Redesigning a 94-residue minibinder against an IPExxxVDY family protein, one variant at a time

Target sequence: MCHSLKILSKGKSGNLSVCHNCDVYHLEFNNLYFEFDNDQFQQFQHFVLEVDSEYWETKYAQVDIKRKIPIPSVQENLVLMFNRQEIQELKALMLYKKSNGFLSVDDIDYKLILN
Starting binder sequence: DNYTYTIGEDSAEFEADDKNGNYYSLDVYYEEDGTEDIFFNLDGKQYTLNLVGPSDEELIAVLENALRLLEKLPPSEEVDAMIAFTRELLAELQ

Predicted structure:
Amino acid sequence: MCHSLKILSKGKSGNLSVCHNCDVYHLEFNNLYFEFDNDQFQQFQHFVLEVDSEYWETKYAQVDIKRKIPIPSVQENLVLMFNRQEIQELKALMLYKKSNGFLSVDDIDYKLILN
Amino acid sequence: DNYTYTIGEDSAEFEADDKNGNYYSLDVYYEEDGTEDIFFNLDGKQYTLNLVGPSDEELIAVLENALRLLEKLPPSEEVDAMIAFTRELLAELQ
Repeated sequence: MCHSLKILSKGKSGNLSVCHNCDVYHLEFNNLYFEFDNDQFQQFQHFVLEVDSEYWETKYAQVDIKRKIPIPSVQENLVLMFNRQEIQELKALMLYKKSNGFLSVDDIDYKLILN
Repeated sequence: DNYTYTIGEDSAEFEADDKNGNYYSLDVYYEEDGTEDIFFNLDGKQYTLNLVGPSDEELIAVLENALRLLEKLPPSEEVDAMIAFTRELLAELQ
């Protein structure tokens, strides 16, 4: 649909990009591919950034499944399941910054942004 | 080798995996409007930076910070190559 995609974040398992002309976000993550409008993206971003991985890992500690961390989808009968490493990668893809032109040399330290 | 890199007119990209499977990357994209985008990952240190549209001064500062982080890592063929790649990018900007 969109002719021009701008990459906003990049990692080993995927990337996040946006179409400048239509404000559609594209998220590639392993075998998953999403297209979001702005409101859908903000909601998904919220779910990913707010998920408590440790809580879910503890809750499902006695269940023999490899992926214990749920992220809801818009389908009531579909929940996306991730492991800790996948959630950390996904959080990193959700966190990008646009420069506003006011960064000083002393402000250039972005380490540990929710990794 | 456990690393690859490409330097072109529109982008400079470096990727590596260390012996423990940690992913390292540094990618700079040069946009037609004169802005740059930088994507930097040090998986073994749980560090990531996705910065869209810094000025040349900001990009230089990010690359200098990346060098400082890389120089704290244990030496390896991959880390040495990434340091050399980063220094080459800095030299082009200065």

The target is an IPExxxVDY family protein from Bacteroidota, and the sequence shown may be only one domain of it. The binder is a minibinder that meets it with a set of strands and one helix. Every structure and every effect described here comes from a structure prediction model's own scoring of the interface, not from a laboratory measurement.

The site has two main parts. One is the target strand from Lys6 to Gly11, continuing to Lys12, where lysines alternate with greasy residues such as Ile7 and Leu8. The other is the stretch from Leu95 to Leu103, with Lys97, Lys98 and Ser99 at its center. Around these lie Glu89 and Ala92 on a helix, Ile108, and the segment from Tyr110 to Leu114. In the starting design, binder acids face the lysines: Glu13 and Asp27 pair with Lys10, and Glu31 and Asp37 pair with Lys6. Binder Phe39 covers Ile7 through Lys10, while Asn50 and Val52 line up along the Leu95 to Ser99 stretch. Each variant below is compared with the current lead, which at first is the starting design.

Versus the current lead, E58V is predicted to bind much worse. Glu58 sits on the binder's first helix, where its side chain hydrogen-bonds to target Ser99 and to the backbone of Leu103, and also rests against Leu103. With valine, the model found no placement it could trust. A likely reason is that valine, being nonpolar, cannot replace those hydrogen bonds. The starting design remained the lead.

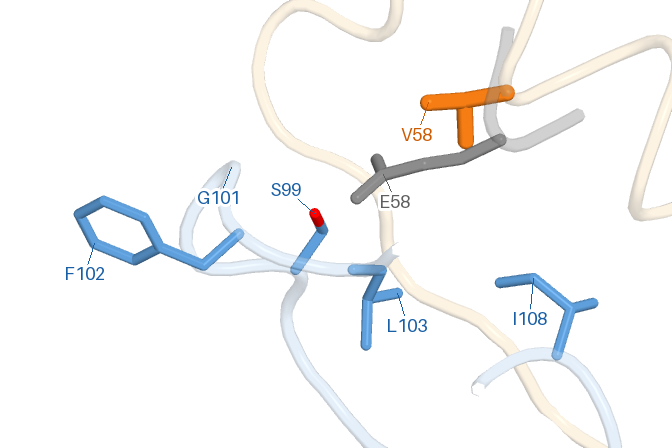
Close-up of E58V laid onto the earlier design's pose, with the old side chain in gray, the new one in orange, and target residues Ser99, Gly101, Phe102, Leu103 and Ile108 in blue. In every panel, a dashed line is a polar contact in that particular model; the text goes by what most predictions agree on, which may be fewer bonds.

Here E13L, Y23L, D37N and E58L are examined together. Binding to the target is predicted to be greatly diminished by them, and no reliable pose emerged. On the binder's strands, Glu13 had paired with Lys10, Asp37 with Lys6, and Tyr23 had lain against Gly11 and Lys12. Position 58 again lost its acid, and that may be enough by itself, since leucine is as nonpolar as valine. The other three cannot be judged from this variant. The lead did not change.

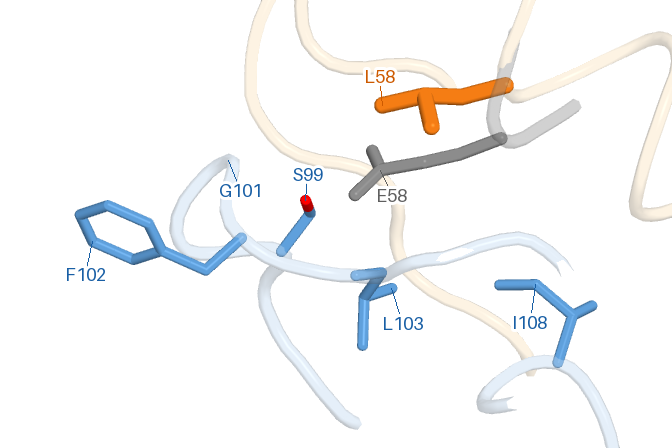
Close-up of E58L laid onto the earlier design's pose, with target residues Ser99, Gly101, Phe102, Leu103 and Ile108.

In the presence of E31I, predicted binding to the target appears strongly diminished. Glu31, on the third strand, formed a salt bridge with target Lys6. Isoleucine carries no charge to answer that lysine, which probably explains at least part of the loss; the model could no longer place the binder with confidence. The starting design was kept once more.

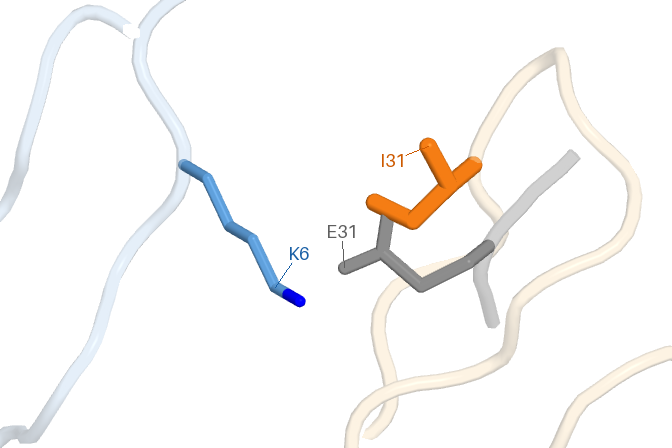
Close-up of E31I beside target residue Lys6.

The computed verdict on N41S, K45E, T48V and V62A, made together, is greatly reduced binding. Asn41 had hydrogen-bonded through its side chain to the backbone of Lys10, Thr48 had touched Ala92, and helix residue Val62 had rested on Ile108. Lys45, in a loop, had only a marginal contact with Leu112. No dependable pose survived to show which contacts failed, so the blame cannot be divided among the four. The lead stayed as it was.

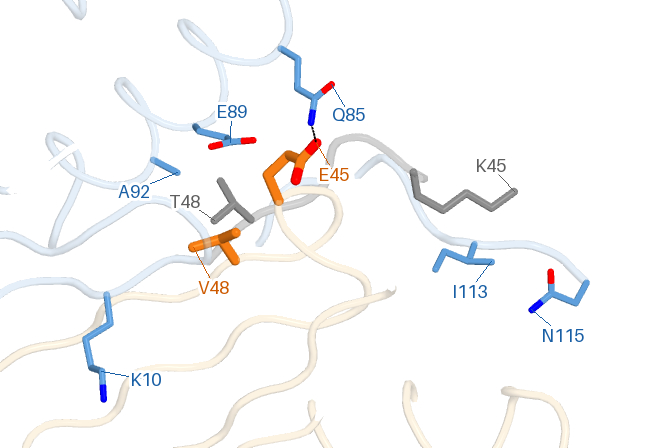
Close-up of T48V and K45E, with target residues Lys10, Gln85, Glu89, Ala92, Ile113 and Asn115.

Binding-wise, the D27W variant is predicted to be improved. Asp27, on the third strand, had paired with Lys10. Tryptophan gave up that salt bridge and lay across Lys10 and Gly11 instead. Nearby, Glu13 also lost its salt bridge with Lys10, Tyr29 exchanged a hydrogen bond to that lysine for surface contact, and Phe40 met Tyr110. The gain may come from the broad aromatic ring, which can cover a lysine's long chain and sit favorably near its charge. D27W became the current lead.

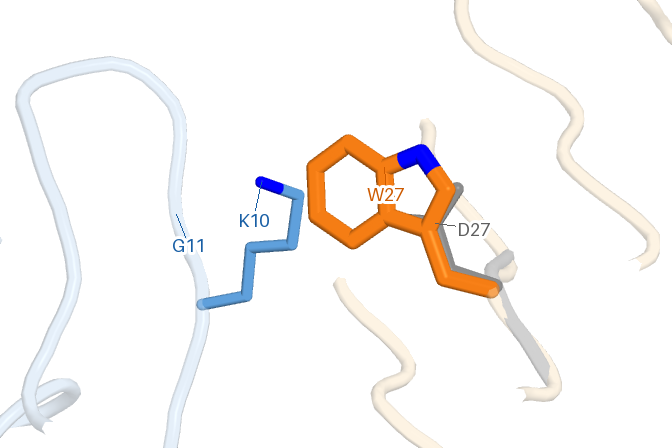
Close-up of D27W with target residues Lys10 and Gly11.

Versus the current lead, P54A is predicted to bind better. Position 54 is at the end of the fifth strand, and both proline and alanine graze only Ser99. Elsewhere, Tyr29 regained its hydrogen bond to Lys10 in place of surface contact, while Phe40 and Tyr47 lost their contacts with Tyr110. That exchange does not clearly account for an improvement. Proline's rigid backbone may have suited this spot less well than alanine's, but this is a guess. P54A was added to D27W in the lead.

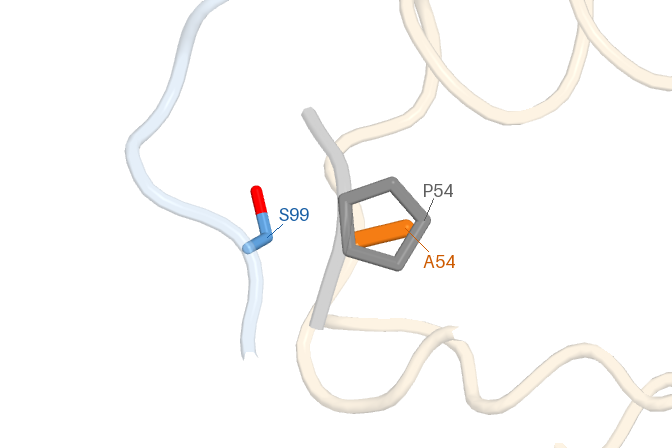
Close-up of P54A with target residue Ser99.

Here K45E is examined alone. Binding to the target is predicted to be unaffected by it. In the current lead, loop residue Lys45 had no lasting contact with the target, and neither did its glutamate replacement, so reversing the charge probably had little to act on. Thr48 gained a backbone hydrogen bond with Lys111, and Val62 regained its contact with Ile108, without any visible benefit. The substitution was not carried forward.

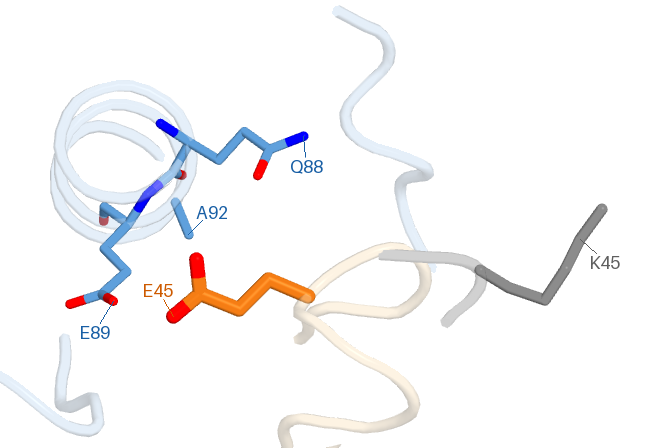
Close-up of K45E, with the old binder laid onto the new pose and target residues Gln88, Glu89 and Ala92.

In the presence of E57S, predicted binding to the target appears unaffected. Glu57, on the helix, had only skimmed Leu103, and serine did not reach the target. Other changes were mixed: Gln46 gained a backbone hydrogen bond with Ile113 and Tyr47 met Tyr110, but Asp43 came close to Glu89, and two negative charges should repel each other. The lead kept its glutamate.

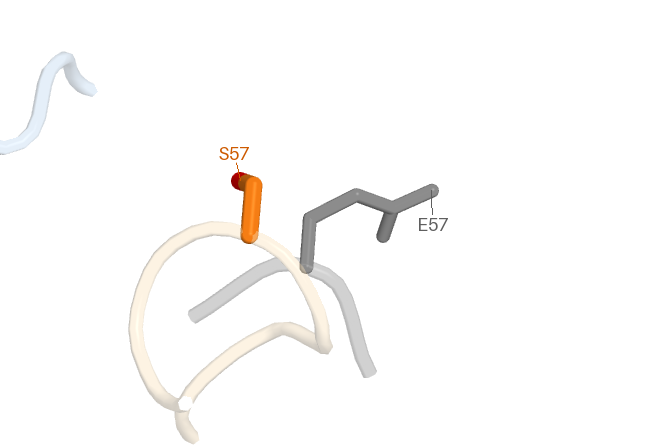
Close-up of E57S, where no target residue is close enough to be drawn.

The computed verdict on D43Y, K45E, T48V and E57M, made together, is improved binding. Loop residue Asp43 had no steady contact, but Tyr43 rested against Glu89. Val48 kept Ala92 and added Leu112, and Gln46 now met Leu114. Neither Glu45 nor Met57 held a lasting contact. One plausible contribution is the removal of a negative charge from the neighborhood of Glu89. K45E alone had made no difference, so the gain more likely lies in the other three or in the combination, which this variant cannot separate. All four joined the lead.

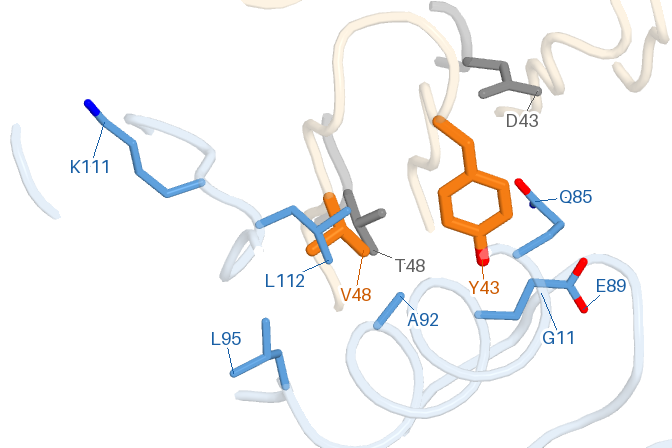
Close-up of T48V and D43Y, with target residues Gly11, Gln85, Glu89, Ala92, Leu95, Lys111 and Leu112.

Binding-wise, the V48A variant is predicted to be unchanged. On the fifth strand, Val48 had rested on Ala92 and Leu112; the smaller alanine only brushed both. The result suggests that the extra nonpolar surface of valine adds little here, and so that it was not a major source of the previous gain. Valine stayed in the lead.

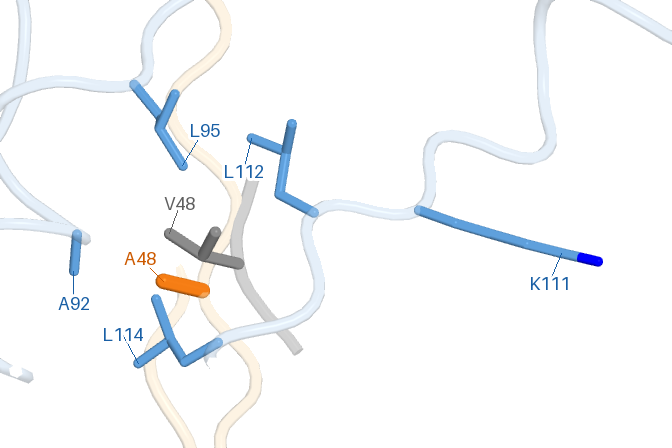
Close-up of V48A with target residues Ala92, Leu95, Lys111, Leu112 and Leu114.

Versus the current lead, the variant combining N41H, Y43E, L49W and A54K is predicted to bind much worse. Asn41 had hydrogen-bonded to the backbone of Lys10, Tyr43 had rested on Glu89, Leu49 had covered Tyr110, and Ala54 had lightly touched Ser99. No trustworthy pose was left. Y43E brings a negative charge back near Glu89, a probable handicap, but nothing here isolates it from the other three. The lead stood.

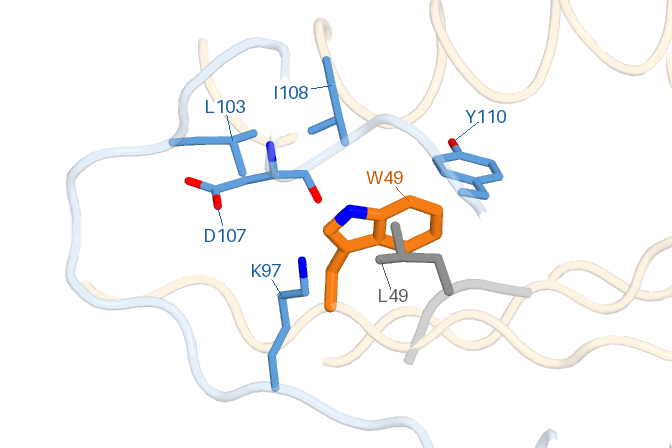
Close-up of L49W laid onto the earlier design's pose, with target residues Lys97, Leu103, Asp107, Ile108 and Tyr110.

Here G53M is examined. Binding to the target is predicted to be greatly diminished by it. Gly53, on the fifth strand, lightly touched Ser99. Methionine lost even that, and the binder shifted: Glu31 let go of Lys6, Phe39 left Leu8, and Gln46 left Leu114. A long side chain where there had been none probably does not fit without moving the binder. Glycine was retained.

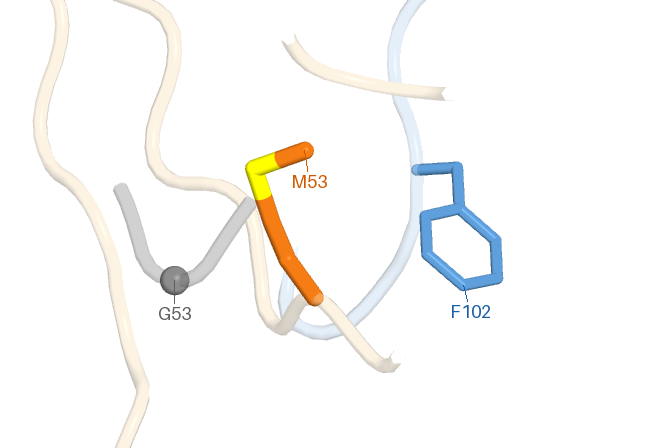
Close-up of G53M, with the old binder laid onto the new pose and target residue Phe102.

In the presence of D17Q, predicted binding to the target appears unaffected. Asp17, on the second strand, formed a salt bridge with Lys12, whereas uncharged glutamine made only a faint contact there. This charge pair may repay little more than it costs to strip water from both partners. The lead kept Asp17.

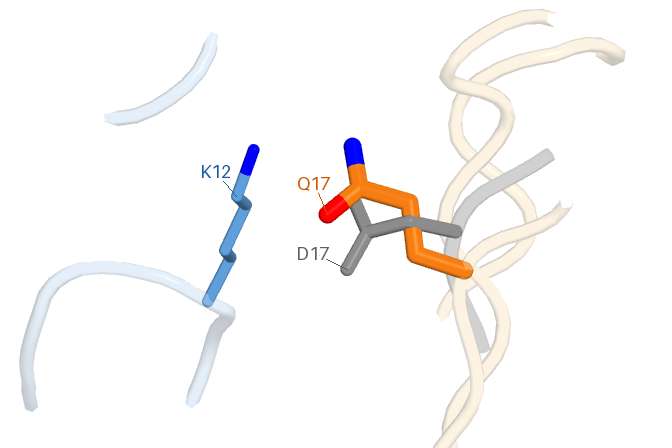
Close-up of D17Q with target residue Lys12.

The computed verdict on F39R, L49F, V62K and A66V, made together, is greatly reduced binding. Phe39, on the fourth strand, had covered Ile7, Leu8, Ser9 and Lys10; Leu49 had met Tyr110 and Val62 had met Ile108, while Ala66 had no steady contact. F39R sets a positive charge beside Lys10, a likely source of trouble, yet the four cannot be told apart. No confident placement was found, and the lead was unchanged.

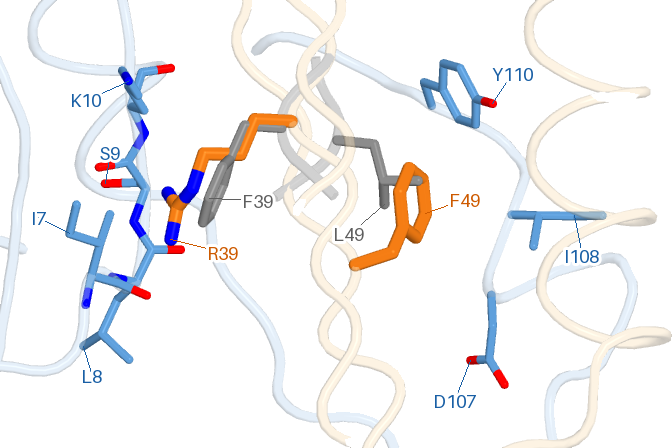
Close-up of F39R and L49F laid onto the earlier design's pose, with target residues Ile7, Leu8, Ser9, Lys10, Asp107, Ile108 and Tyr110.

Binding-wise, the V52P variant is predicted to be severely impaired. Val52, on the fifth strand, touched Leu8 and Lys98 and shared backbone hydrogen bonds with Lys97 and Ser99. Proline held no steady contact, and the binder settled in a different pose. Proline's backbone lacks the hydrogen that other residues offer for such bonding, which probably makes it unsuitable here. Val52 was kept.

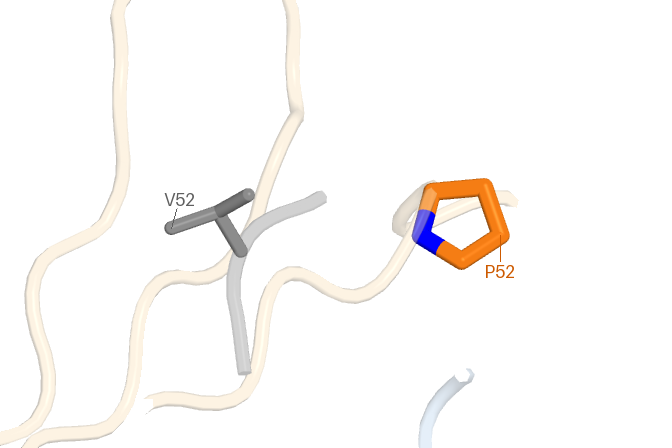
Close-up of V52P, with the old binder laid onto the new pose; no target residue is close enough to be drawn.

Versus the current lead, N50Q is predicted to bind much worse. The side chain of Asn50, on the fifth strand, hydrogen-bonded to the backbone of Lys10, Ala92 and Leu95 and lay against Ser9 and Tyr96. Its own backbone also bonded with that of Lys97. Glutamine has the same polar group on a longer chain, so the extra length is the likely problem. No reliable pose was found, and asparagine stayed.

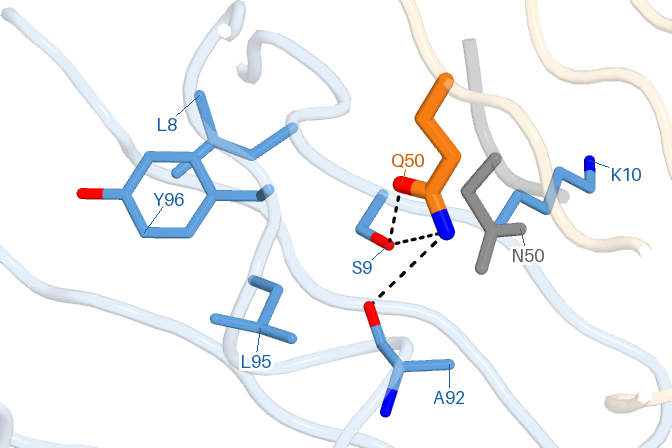
Close-up of N50Q with target residues Leu8, Ser9, Lys10, Ala92, Leu95 and Tyr96.

Here Y23K, F40Y, E58K and L69V are examined together. Binding to the target is predicted to be greatly diminished by them, with no dependable pose. Tyr23 had rested on Lys12, Phe40 on Tyr110, and Leu69 on nothing steady. Glu58 still held Ser99 and Leu103. Losing that glutamate had been damaging before, in an earlier lead, so E58K is a strong suspect, though the others are not cleared. The lead held.

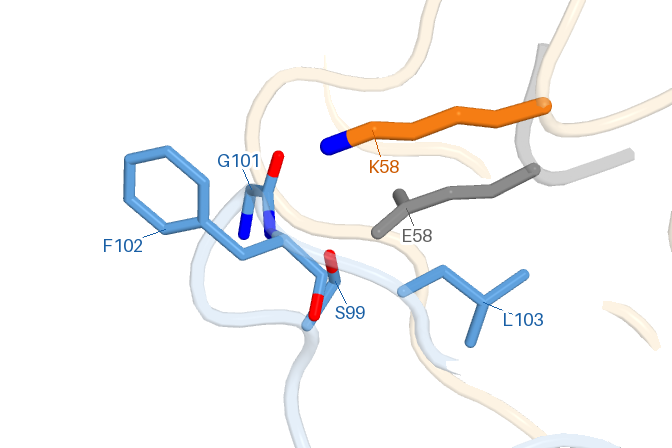
Close-up of E58K laid onto the earlier design's pose, with target residues Ser99, Gly101, Phe102 and Leu103.

In the presence of F39Y, predicted binding to the target appears unaffected. Tyrosine kept all of phenylalanine's contacts with Ile7, Leu8, Ser9 and Lys10 and added a side-chain hydrogen bond to the backbone of Ile7. Val52 also gained Lys6, while helix residue Asn65 lost Ile108. Keeping the aromatic ring probably matters more here than adding a hydroxyl. Phe39 remained in the lead.

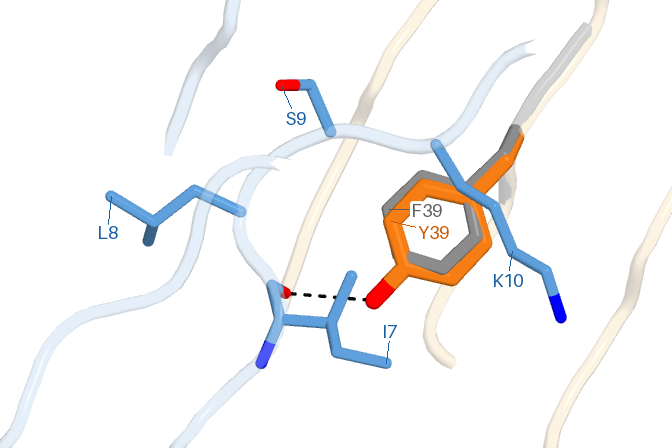
Close-up of F39Y with target residues Ile7, Leu8, Ser9 and Lys10.

The computed verdict on F39V is greatly reduced binding. It replaced the same ring over Ile7 to Lys10 with a small, branched side chain, and the model lost confidence in the pose. Valine is nonpolar too, so greasiness alone does not seem sufficient; the likely shortfall is the size and flat face of an aromatic ring. The lead was left as it stood.

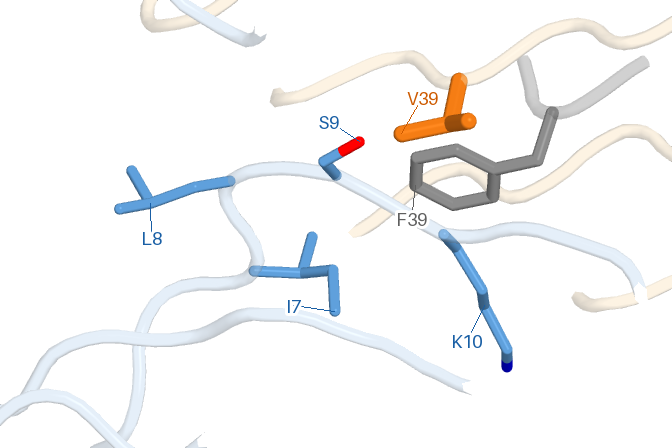
Close-up of F39V with target residues Ile7, Leu8, Ser9 and Lys10.

The best design overall is therefore the lead that carries D27W, P54A, D43Y, K45E, T48V and E57M. It is predicted to bind far better than the starting design, with a confidently modelled interface.

Final binder sequence: DNYTYTIGEDSAEFEADDKNGNYYSLWVYYEEDGTEDIFFNLYGEQYVLNLVGASDMELIAVLENALRLLEKLPPSEEVDAMIAFTRELLAELQ

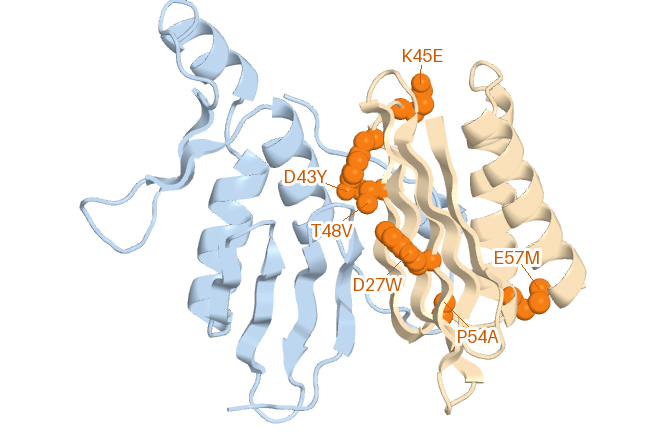
The whole final complex, with the target in pale blue, the binder in pale orange, and the side chains that differ from the start as orange spheres.

What does this target want from a binder? The predictions favor an acid at two positions above all: Glu31, to pair with target Lys6, and Glu58, to hydrogen-bond at Ser99 and Leu103. Each failed badly when replaced alone by a nonpolar residue. They also favor an aromatic ring at position 39 over Ile7 to Lys10, where phenylalanine and tyrosine did equally well and valine did not. Position 50 calls for asparagine at its exact length, since even glutamine was too much. Position 53 favors glycine over methionine, and position 52 should not be proline, because the strand there bonds backbone to backbone with the target.

Not every lysine needs an acid. Over Lys10 and Gly11, tryptophan at position 27 was preferred to aspartate, and the salt bridge from Asp17 to Lys12 could be lost without a predicted penalty. Alanine was better than proline at position 54. Tyrosine at 43, near Glu89, and methionine at 57 arrived in a successful group, so their separate worth is unproven. Position 48 accepted valine or alanine equally, and position 45 seems indifferent to charge.

Asn41, Leu49 and Val62 were changed only in groups that failed, so keeping them is the cautious choice rather than a demonstrated need. The pattern to avoid is clearer: stripping the acids from 31 or 58, shrinking the ring at 39, or altering the closely fitted strand from 50 to 53 with longer side chains or proline.